# Substitutions in a minibinder against MPT64

The target is the immunogenic protein MPT64 from Mycobacterium tuberculosis.

Target sequence: APKTYCEELKGTDTGQACQIQMSDPAYNINISLPSYYPDQKSLENYIAQTRDKFLSAATSSTPREAPYELNITSATYQSAIPPRGTQAVVLKVYQNAGGTHPTTTYKAFDWDQAYRKPITYDTLWQADTDPLPVVFPIVQGELSKQTGQQVSIAPNAGLDPVNYQNFAVTNDGVIFFFNPGELLPEAAGPTQVLVPRSAIDSMLA

Starting binder sequence: SREIEEHEKSYRYLREYLRKLNRMVDAGALSPELREIFIDAGRVQAAAPAQELAELERRAAEGRASRADRARIRLLREEIRLIRRHVRRLESQ

Here is the predicted structure of the unmutated complex.
């Protein structure tokens, strides 16, 4: 029988998640992934690359008082868009690897069950639509509500597709995940905003 | 300078963005829900530029505004004018 992706990553399937744990005086790795995702190769490749890069940094450093940390958690999302809908996995990647401060970033994977292929920013939308003039004001307003302060995002950042590459399609709309520095200053940390279907249905592919 | 160029780029993005939204308004392409979202967003978008303008105008009144500050004042006034005009257009629907 072929190995599961969890076995390929040398993890333990708990029935609810795939857990990958490694401990060493120089580092700790704790990764929690879903037990299943249709595009297992993409997920496996990302995890392996991220882990290997972290290990290279952790094992080439001189003595430290505390180990470096790599912690990855995941959330899954789905939608029932006919004929078979979509699935998504969003990774939250925490690293404390000796930089100025620890980092936390998102990495999202989306899958179209009908066409059996990944969904990218470009394929999320109908051809020849211009979604960001609609999406940007919604995102800015929602971030203001979440923080209780007026949030001002520069139009050249808010209208740049490079800042909208991490998302999850759901029955309620599309959740966009923003890494530190993408729309808000790095100190604001990672954020997320649901853009409701009512605002974008006519432009979704 | 690089700072001035970034402000000019941001202004061009804002103008094109508002032009696209105004075309949607003129075409009748906005739901009542989306219209209210755009009104609220426009008010939020004007707030930070207005605060920055007030600070720079205080600096100018005190004789402390640089050449870059005065250029920024002019651009902020245009940004605020465009945003507020867009909001009024939405409100008149």
């Amino acid at each position: 029988a072929p190995k599961t992706y969890c076995e390929e990553l040398k993890g333990t399937d708990t029935g609810q998640a795939c857990q990958i744990q490694m401990s060493d005086p120089a580092y700790n790795i704790n990764i929690s992934l879903p037990s299943y995702y249709p595009d297992q190769k993409s997920l496996e490749n990302y995890i392996a690359q991220t882990r290997d890069k972290f290990l290279s940094a952790a094992t080439s450093s001189t003595p430290r008082e505390a180990p470096y940390e790599l912690n990855i958690t995941s959330a899954t999302y789905q939608s029932a868009i006919p004929p078979r809908g979509t699935q998504a996995v969003v990774l939250k990647v925490y690293q404390n690897a000796g930089g100025t401060h620890p980092t936390t970033t998102y990495k999202a994977f989306d899958w179209d069950q009908a066409y059996r292929k990944p969904i990218t920013y470009d394929t999320l939308w109908q051809a020849d639509t211009d979604p960001l003039p609609v999406v940007f004001p919604i995102v800015q307003g929602e971030l203001s509500k979440q923080t209780g302060q007026q949030v001002s995002i520069a139009p050249n950042a808010g209208l740049d597709p490079v800042n909208y590459q991490n998302f999850a399609v759901t029955n309620d709309g599309v959740i966009f995940f923003f890494n530190p520095g993408e729309l808000l200053p790095e100190a604001a940390g990672p954020t997320q905003v649901l853009v409701p279907r009512s605002a974008i249905d006519s432009m979704l592919a | 300078s690089r700072e001035i160029e970034e402000h000019e780029k941001s202004y061009r993005y804002l103008r094109e963005y508002l032009r696209k939204l105004n075309r949607m308004v003129d075409a009748g392409a906005l739901s009542p829900e989306l219209r209210e979202i755009f009104i609220d967003a426009g008010r939020v978008q004007a707030a930070a530029p207005a605060q920055e303008l007030a600070e720079l105008e205080r600096r100018a009144a005190e004789g402390r505004a640089s050449r870059a500050d005065r250029a920024r004042i002019r651009l902020l006034r245009e940004e605020i004018r465009l945003i507020r005009r867009h909001v009024r257009r939405l409100e008149s629907q």

All structures and binding changes here are computed rather than measured, and reflect how a prediction rates each variant's interface.

## Variant 1

Q: What happens on changing serine 10 to tyrosine in the binder's first helix?

A: The substitution is computed to be unfavorable. Ser10 only grazes target Ala154, Pro155 and Asn156, and with tyrosine the complex cannot be modelled reliably. The ring may be too large for this spot. The starting design remains the parent.

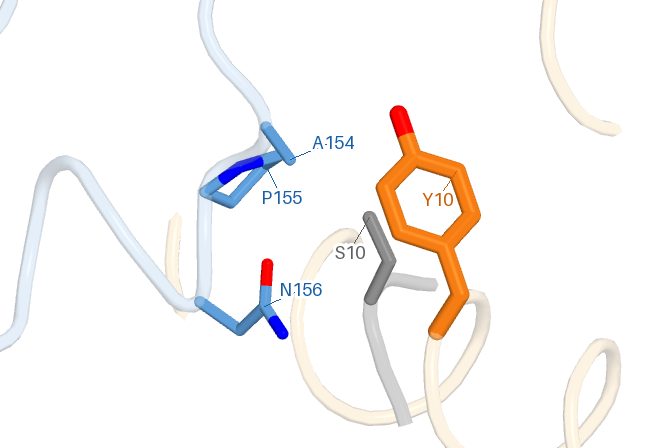
Serine 10 to tyrosine near target Ala154, Pro155 and Asn156, with the old side chain gray, the new one orange and target residues blue. Throughout, dashed lines are the polar contacts of just the one model drawn; the text goes by what most predictions agree on, which may be fewer bonds.

## Variant 2

Q: How does the binder fare on changing tyrosine 13 to leucine in helix 1 and isoleucine 37 to alanine in helix 2?

A: It is predicted to bind more weakly, so the parent stays. Leu13 keeps the tyrosine's contacts with target Pro155 and Asn156 but misses Leu159, while Ala37 loses the packing against target Ile138. New contacts elsewhere, including hydrogen bonds to target Asn156 and Gln140, do not compensate. Lost hydrophobic packing is a plausible cause, though neither substitution is tested alone.

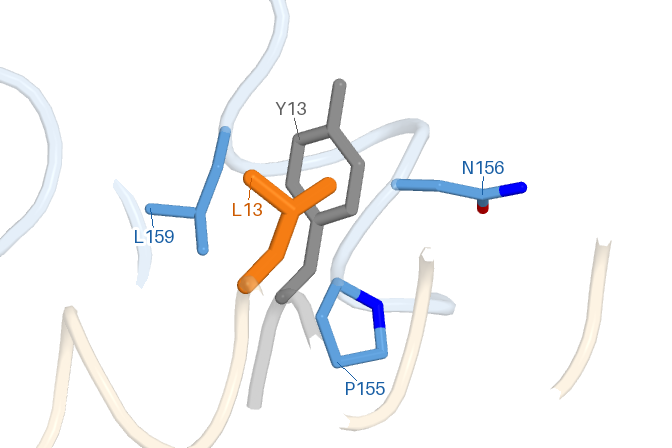
Tyrosine 13 to leucine beside target Pro155, Asn156 and Leu159.

## Variant 3

Q: What follows from changing tyrosine 13 to lysine and, in helix 2, valine 44 to asparagine, alanine 47 to glutamine and alanine 48 to phenylalanine?

A: This variant is expected to be a far weaker binder and is dropped. In the parent, Tyr13 lies against the target's Pro155 region and Val44 against target Gln140, while the two alanines skim target Gln150 and Ser152. The variant has no dependable placement. Making two packing residues more polar may hurt, but the four effects cannot be separated.

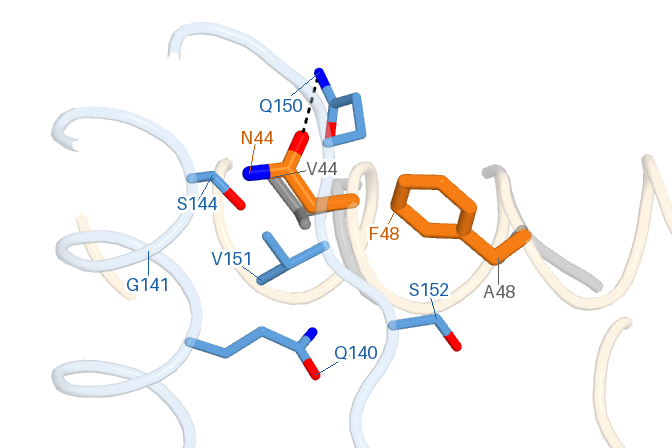
Valine 44 to asparagine and alanine 48 to phenylalanine, with target residues including Gln140, Gln150 and Ser152.

## Variant 4

Q: In helix 2, what is the effect of leucine 34 to glutamine together with alanine 41 to phenylalanine?

A: The pair is computed to be favorable, and this variant becomes the parent. Ala41 meets only target Pro137, whereas Phe41 spreads across Phe136, Pro137 and Gln140. Leu34 lightly touches target Val134, Ile138 and Ala199, and Gln34 brushes just Val134. Binder Tyr17, Leu21 and Val44 each give up some packing. The ring's broader cover of the target helix is a likely source of the gain, although Gln34 may contribute.

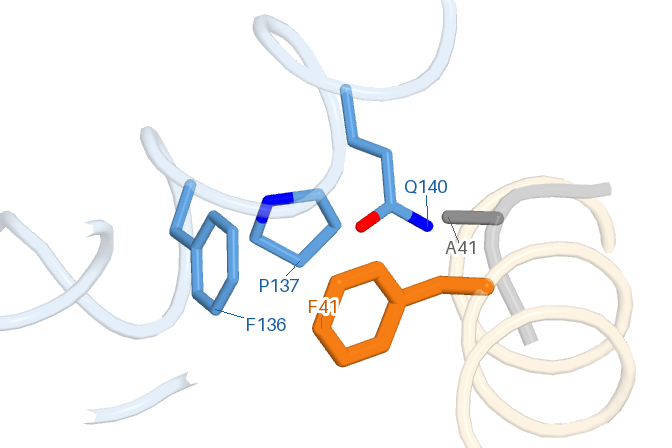
Alanine 41 to phenylalanine beside target Phe136, Pro137 and Gln140.

## Variant 5

Q: How does the new parent respond to lysine 9 to threonine in helix 1 and glutamine 45 to phenylalanine in helix 2?

A: The variant is predicted to bind far more weakly, and neither substitution is kept. Lys9 hardly reaches target Asn156, but Gln45 hydrogen bonds to target Gln140 and the backbone of Ile153. A phenylalanine side chain can form neither bond. That could explain the loss, though the new complex is too uncertain to confirm it.

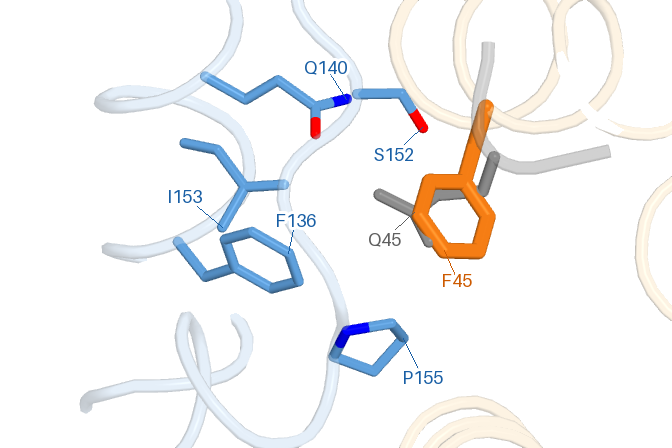
Glutamine 45 to phenylalanine, with target residues including Gln140, Ser152 and Ile153.

## Variant 6

Q: What about lysine 20 to histidine and leucine 21 to proline, both in helix 1?

A: Together they are computed to be strongly unfavorable, leaving the parent in place. His20 rests against target Asp130 and Pro133 but lacks the lysine's salt bridge to Asp130. Position 21 has no stable contact before or after, yet proline may distort the helix. Consistent with that, binder Tyr13, Leu14 and Tyr17 each lose a contact. Binder Glu16 and Glu33 also end up near like charges on target Asp130 and Glu142.

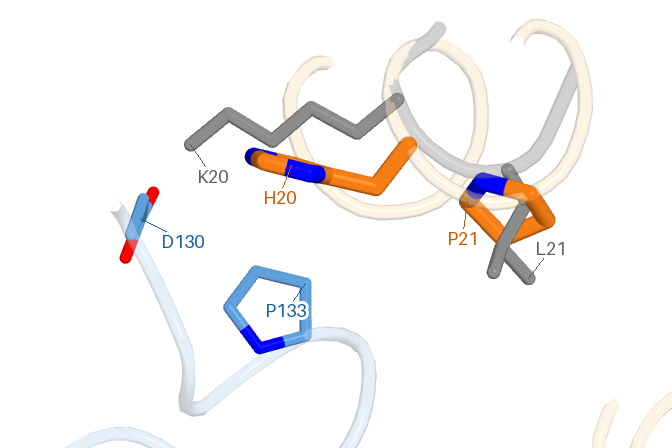
Lysine 20 to histidine and leucine 21 to proline near target Asp130 and Pro133, with the parent overlaid on the new pose.

## Variant 7

Q: What does lysine 9 to arginine do on its own?

A: A weaker binder is expected, so Lys9 stays. Both side chains are positive and both only graze target Asn156, so the contacts do not explain the difference.

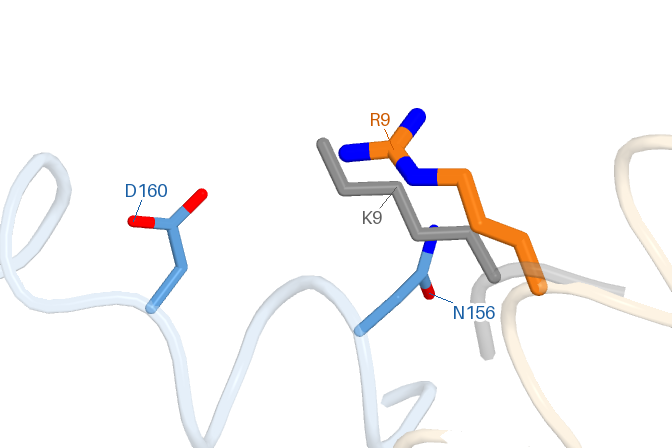
Lysine 9 to arginine near target Asn156 and Asp160.

## Variant 8

Q: What results from tyrosine 13 to arginine combined with phenylalanine 41 to serine?

A: This variant is predicted to bind much more weakly and is set aside. In the parent, Tyr13 covers target Pro155, Asn156, Leu159 and Asp160, and Phe41 covers the patch around target Pro137. No reliable arrangement emerges for the variant. Polar side chains probably replace aromatic rings poorly on these proline-containing surfaces.

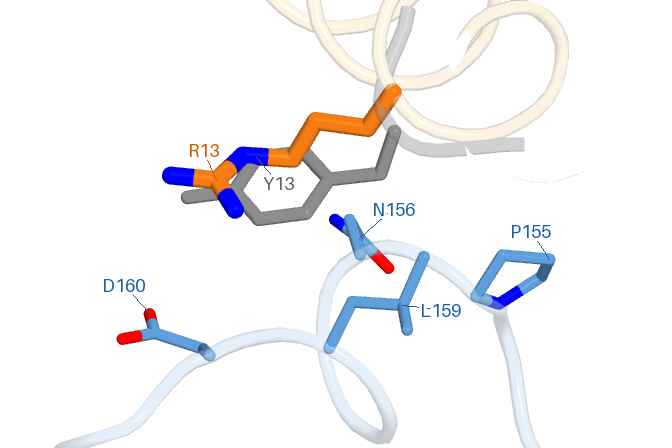
Tyrosine 13 to arginine beside target Pro155, Asn156, Leu159 and Asp160.

## Variant 9

Q: How does glutamine 34 to tyrosine, in helix 2, affect the binder?

A: The substitution is computed to be unfavorable, and Gln34 is retained. Where glutamine just brushes target Val134, tyrosine sits against Ile138, Ser198 and Ala199, with hydrogen bonds to Ser198 and the Ala199 backbone. Binder Glu33 also bonds to target Ser198, but Tyr13 loses its contact with target Leu159. The contacts give no clear reason for the outcome, and they show that local gains need not improve the whole interface.

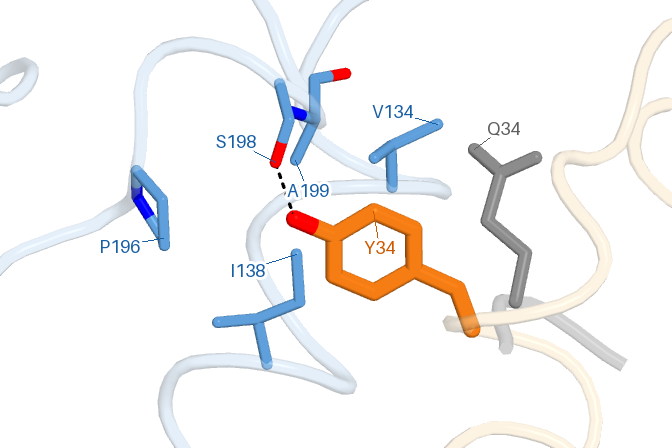
Glutamine 34 to tyrosine, with target residues including Ile138, Ser198 and Ala199.

## Variant 10

Q: What is the combined effect of lysine 9 to glutamate, phenylalanine 38 to methionine, phenylalanine 41 to valine and leucine 76 to phenylalanine?

A: The result is expected to be a much weaker binder, and the parent is unchanged. On helix 2, the parent's Phe38 lies against target Val134 and Pro137, sharing that proline with Phe41. Lys9 is marginal, and Leu76 in helix 3 makes no lasting target contact. Losing both rings may be the main cost, but the variant's contacts cannot be predicted with confidence.

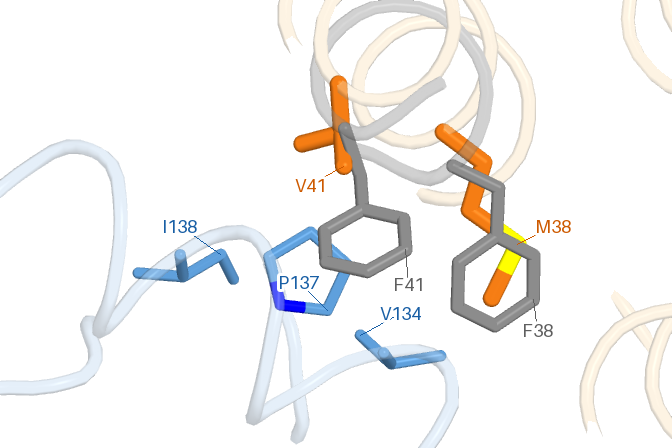
Phenylalanine 41 to valine and phenylalanine 38 to methionine near target Val134, Pro137 and Ile138, with the parent overlaid on the new pose.

## Variant 11

Q: What happens with tyrosine 13 to isoleucine plus phenylalanine 41 to methionine?

A: The pair is computed to be highly unfavorable and is not kept. The rings that cover target Pro155 and Pro137 are gone, and the binder finds no convincing position. Both replacements are hydrophobic, which suggests that shape also matters at one or both sites.

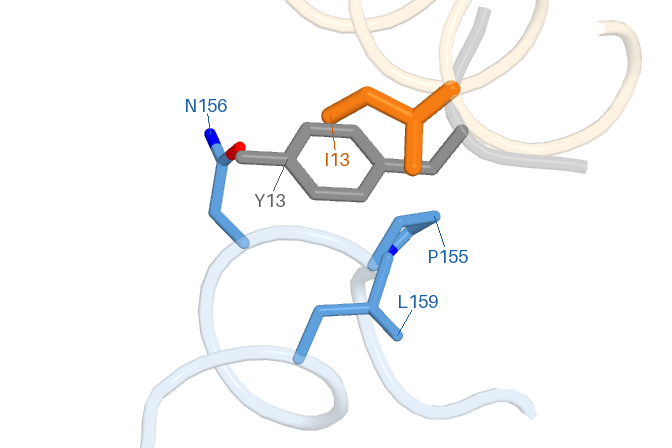
Tyrosine 13 to isoleucine near target Pro155, Asn156 and Leu159, with the parent overlaid on the new pose.

## Variant 12

Q: What comes of arginine 67 to glutamate in helix 3?

A: Predicted binding is essentially unchanged, and the parent keeps Arg67. Neither residue makes a persistent contact with the target, which probably explains why the charge reversal is tolerated.

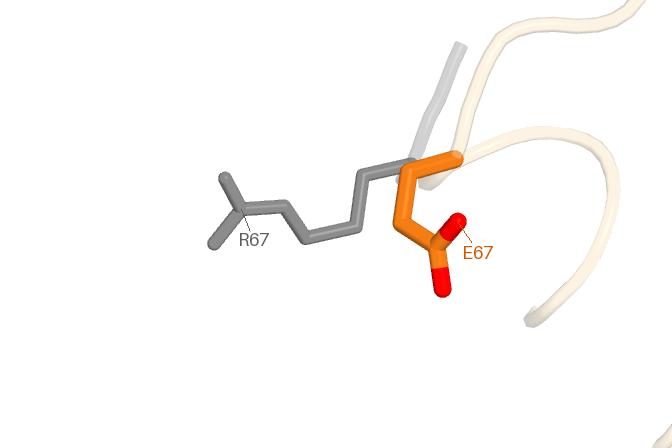
Arginine 67 to glutamate, with no target residue near enough to be shown.

## Variant 13

Q: How does tyrosine 13 to glutamine fare alongside phenylalanine 41 to methionine?

A: The variant is predicted to bind far more weakly, so the parent stands. Again the residues covering target Pro155 and Pro137 change together, and no trustworthy complex results. Every variant that replaces Phe41 does poorly, which points to its importance, though each carries other substitutions too.

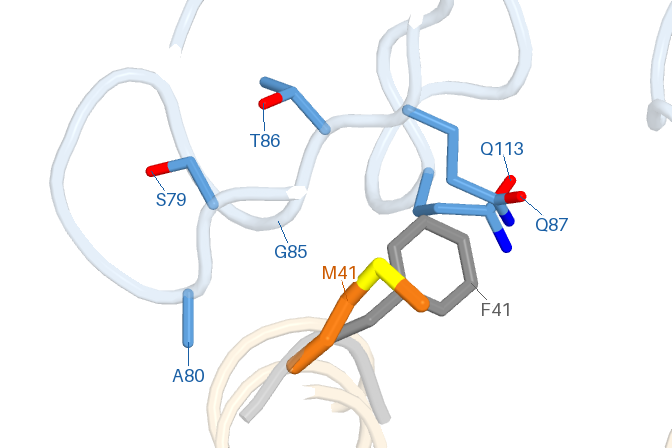
Phenylalanine 41 to methionine, with the parent overlaid on the new pose and target residues including Ser79, Thr86, Gln87 and Gln113.

## Variant 14

Q: What follows from serine 10 to asparagine and tyrosine 13 to leucine in helix 1, proline 49 to tyrosine in helix 2, and isoleucine 83 to leucine in helix 3?

A: This variant is expected to be a far stronger binder and becomes the parent. Ser10 rests against target Asn156, while Asn10 also reaches Pro155 and hydrogen bonds to the Asn156 backbone. Leu13 holds target Pro155 and Asn156 but gives up Leu159 and Asp160. Tyr49 skims target Ser152 and Pro155, where proline makes no stable contact, and position 83 stays off the interface. Nearby, binder Gln45 gains packing and a hydrogen bond with target Ser152, while binder Leu14 and Val44 each lose a contact.

The added hydrogen bonds may drive the gain, and removing a helical proline may help, but no single substitution can be credited. Leu13 also appears in variant 2, so one substitution can belong to both favorable and unfavorable combinations.

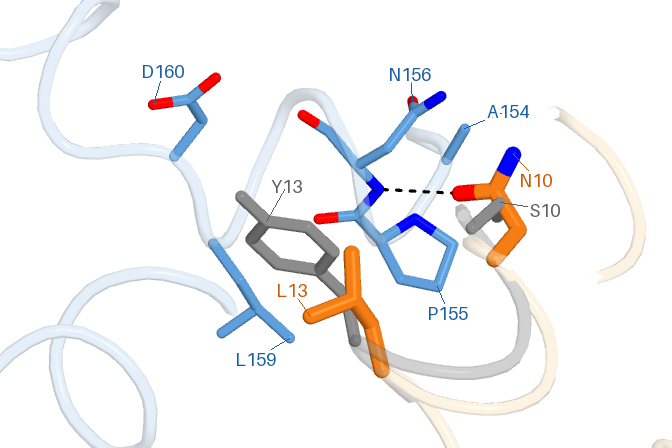
Tyrosine 13 to leucine and serine 10 to asparagine, with target residues including Pro155, Asn156 and Leu159.

## Variant 15

Q: What is the effect of leucine 21 to isoleucine in helix 1?

A: The variant is predicted to bind slightly more tightly, and Ile21 is kept. Leu21 only grazes target Pro133, whereas Ile21 settles against it. Branching closer to the backbone may fit the proline ring a little better.

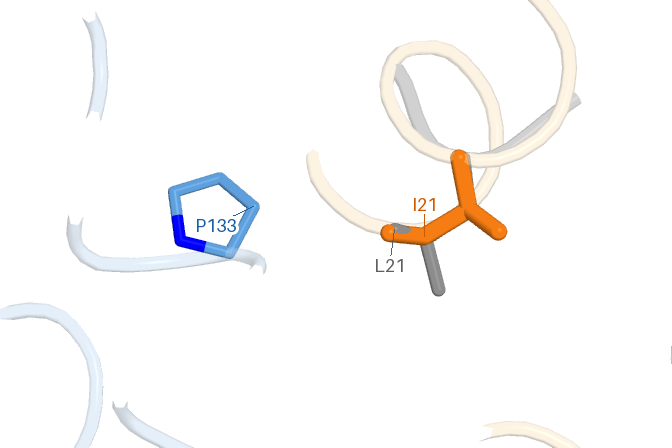
Leucine 21 to isoleucine beside target Pro133.

## The resulting design

Variant 15 is the best design and is predicted to bind far more tightly than the start, with a confidently modelled interface. It carries Asn10, Leu13, Ile21, Gln34, Phe41, Tyr49 and Leu83.

Final binder sequence: SREIEEHEKNYRLLREYLRKINRMVDAGALSPEQREIFIDFGRVQAAAYAQELAELERRAAEGRASRADRARIRLLREEIRLLRRHVRRLESQ

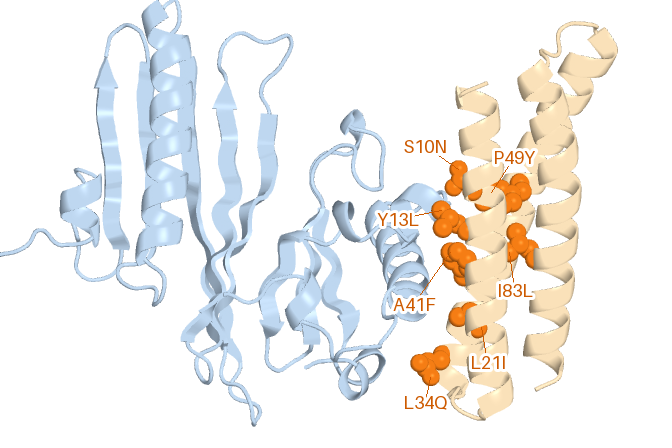
The final complex, with the target pale blue, the binder pale orange and side chains that differ from the start as orange spheres.

## What MPT64 wants from a binder

The predictions favor hydrophobic cover of the target helix from Pro133 to Ile138. The binder supplies it with aromatic rings at positions 17, 38 and 41, supported by Ile21, Met24 and Ile37. At binder position 13, either tyrosine or leucine can lie against target Pro155 and Asn156.

Around this core, the favored designs have well-matched polar partners. Binder Lys20 forms a salt bridge with target Asp130, Asn10 bonds to the backbone of target Asn156, and Gln45 bonds to target Gln140, Ser152 and the Ile153 backbone.

The predictions disfavor tyrosine at binder positions 10 and 34, and arginine at 9. Less directly, because the evidence comes from combined substitutions, they argue against replacing Phe41, trimming Ile37, removing the polar groups of Lys20 or Gln45, placing lysine, arginine or glutamine at 13, or putting proline at 21.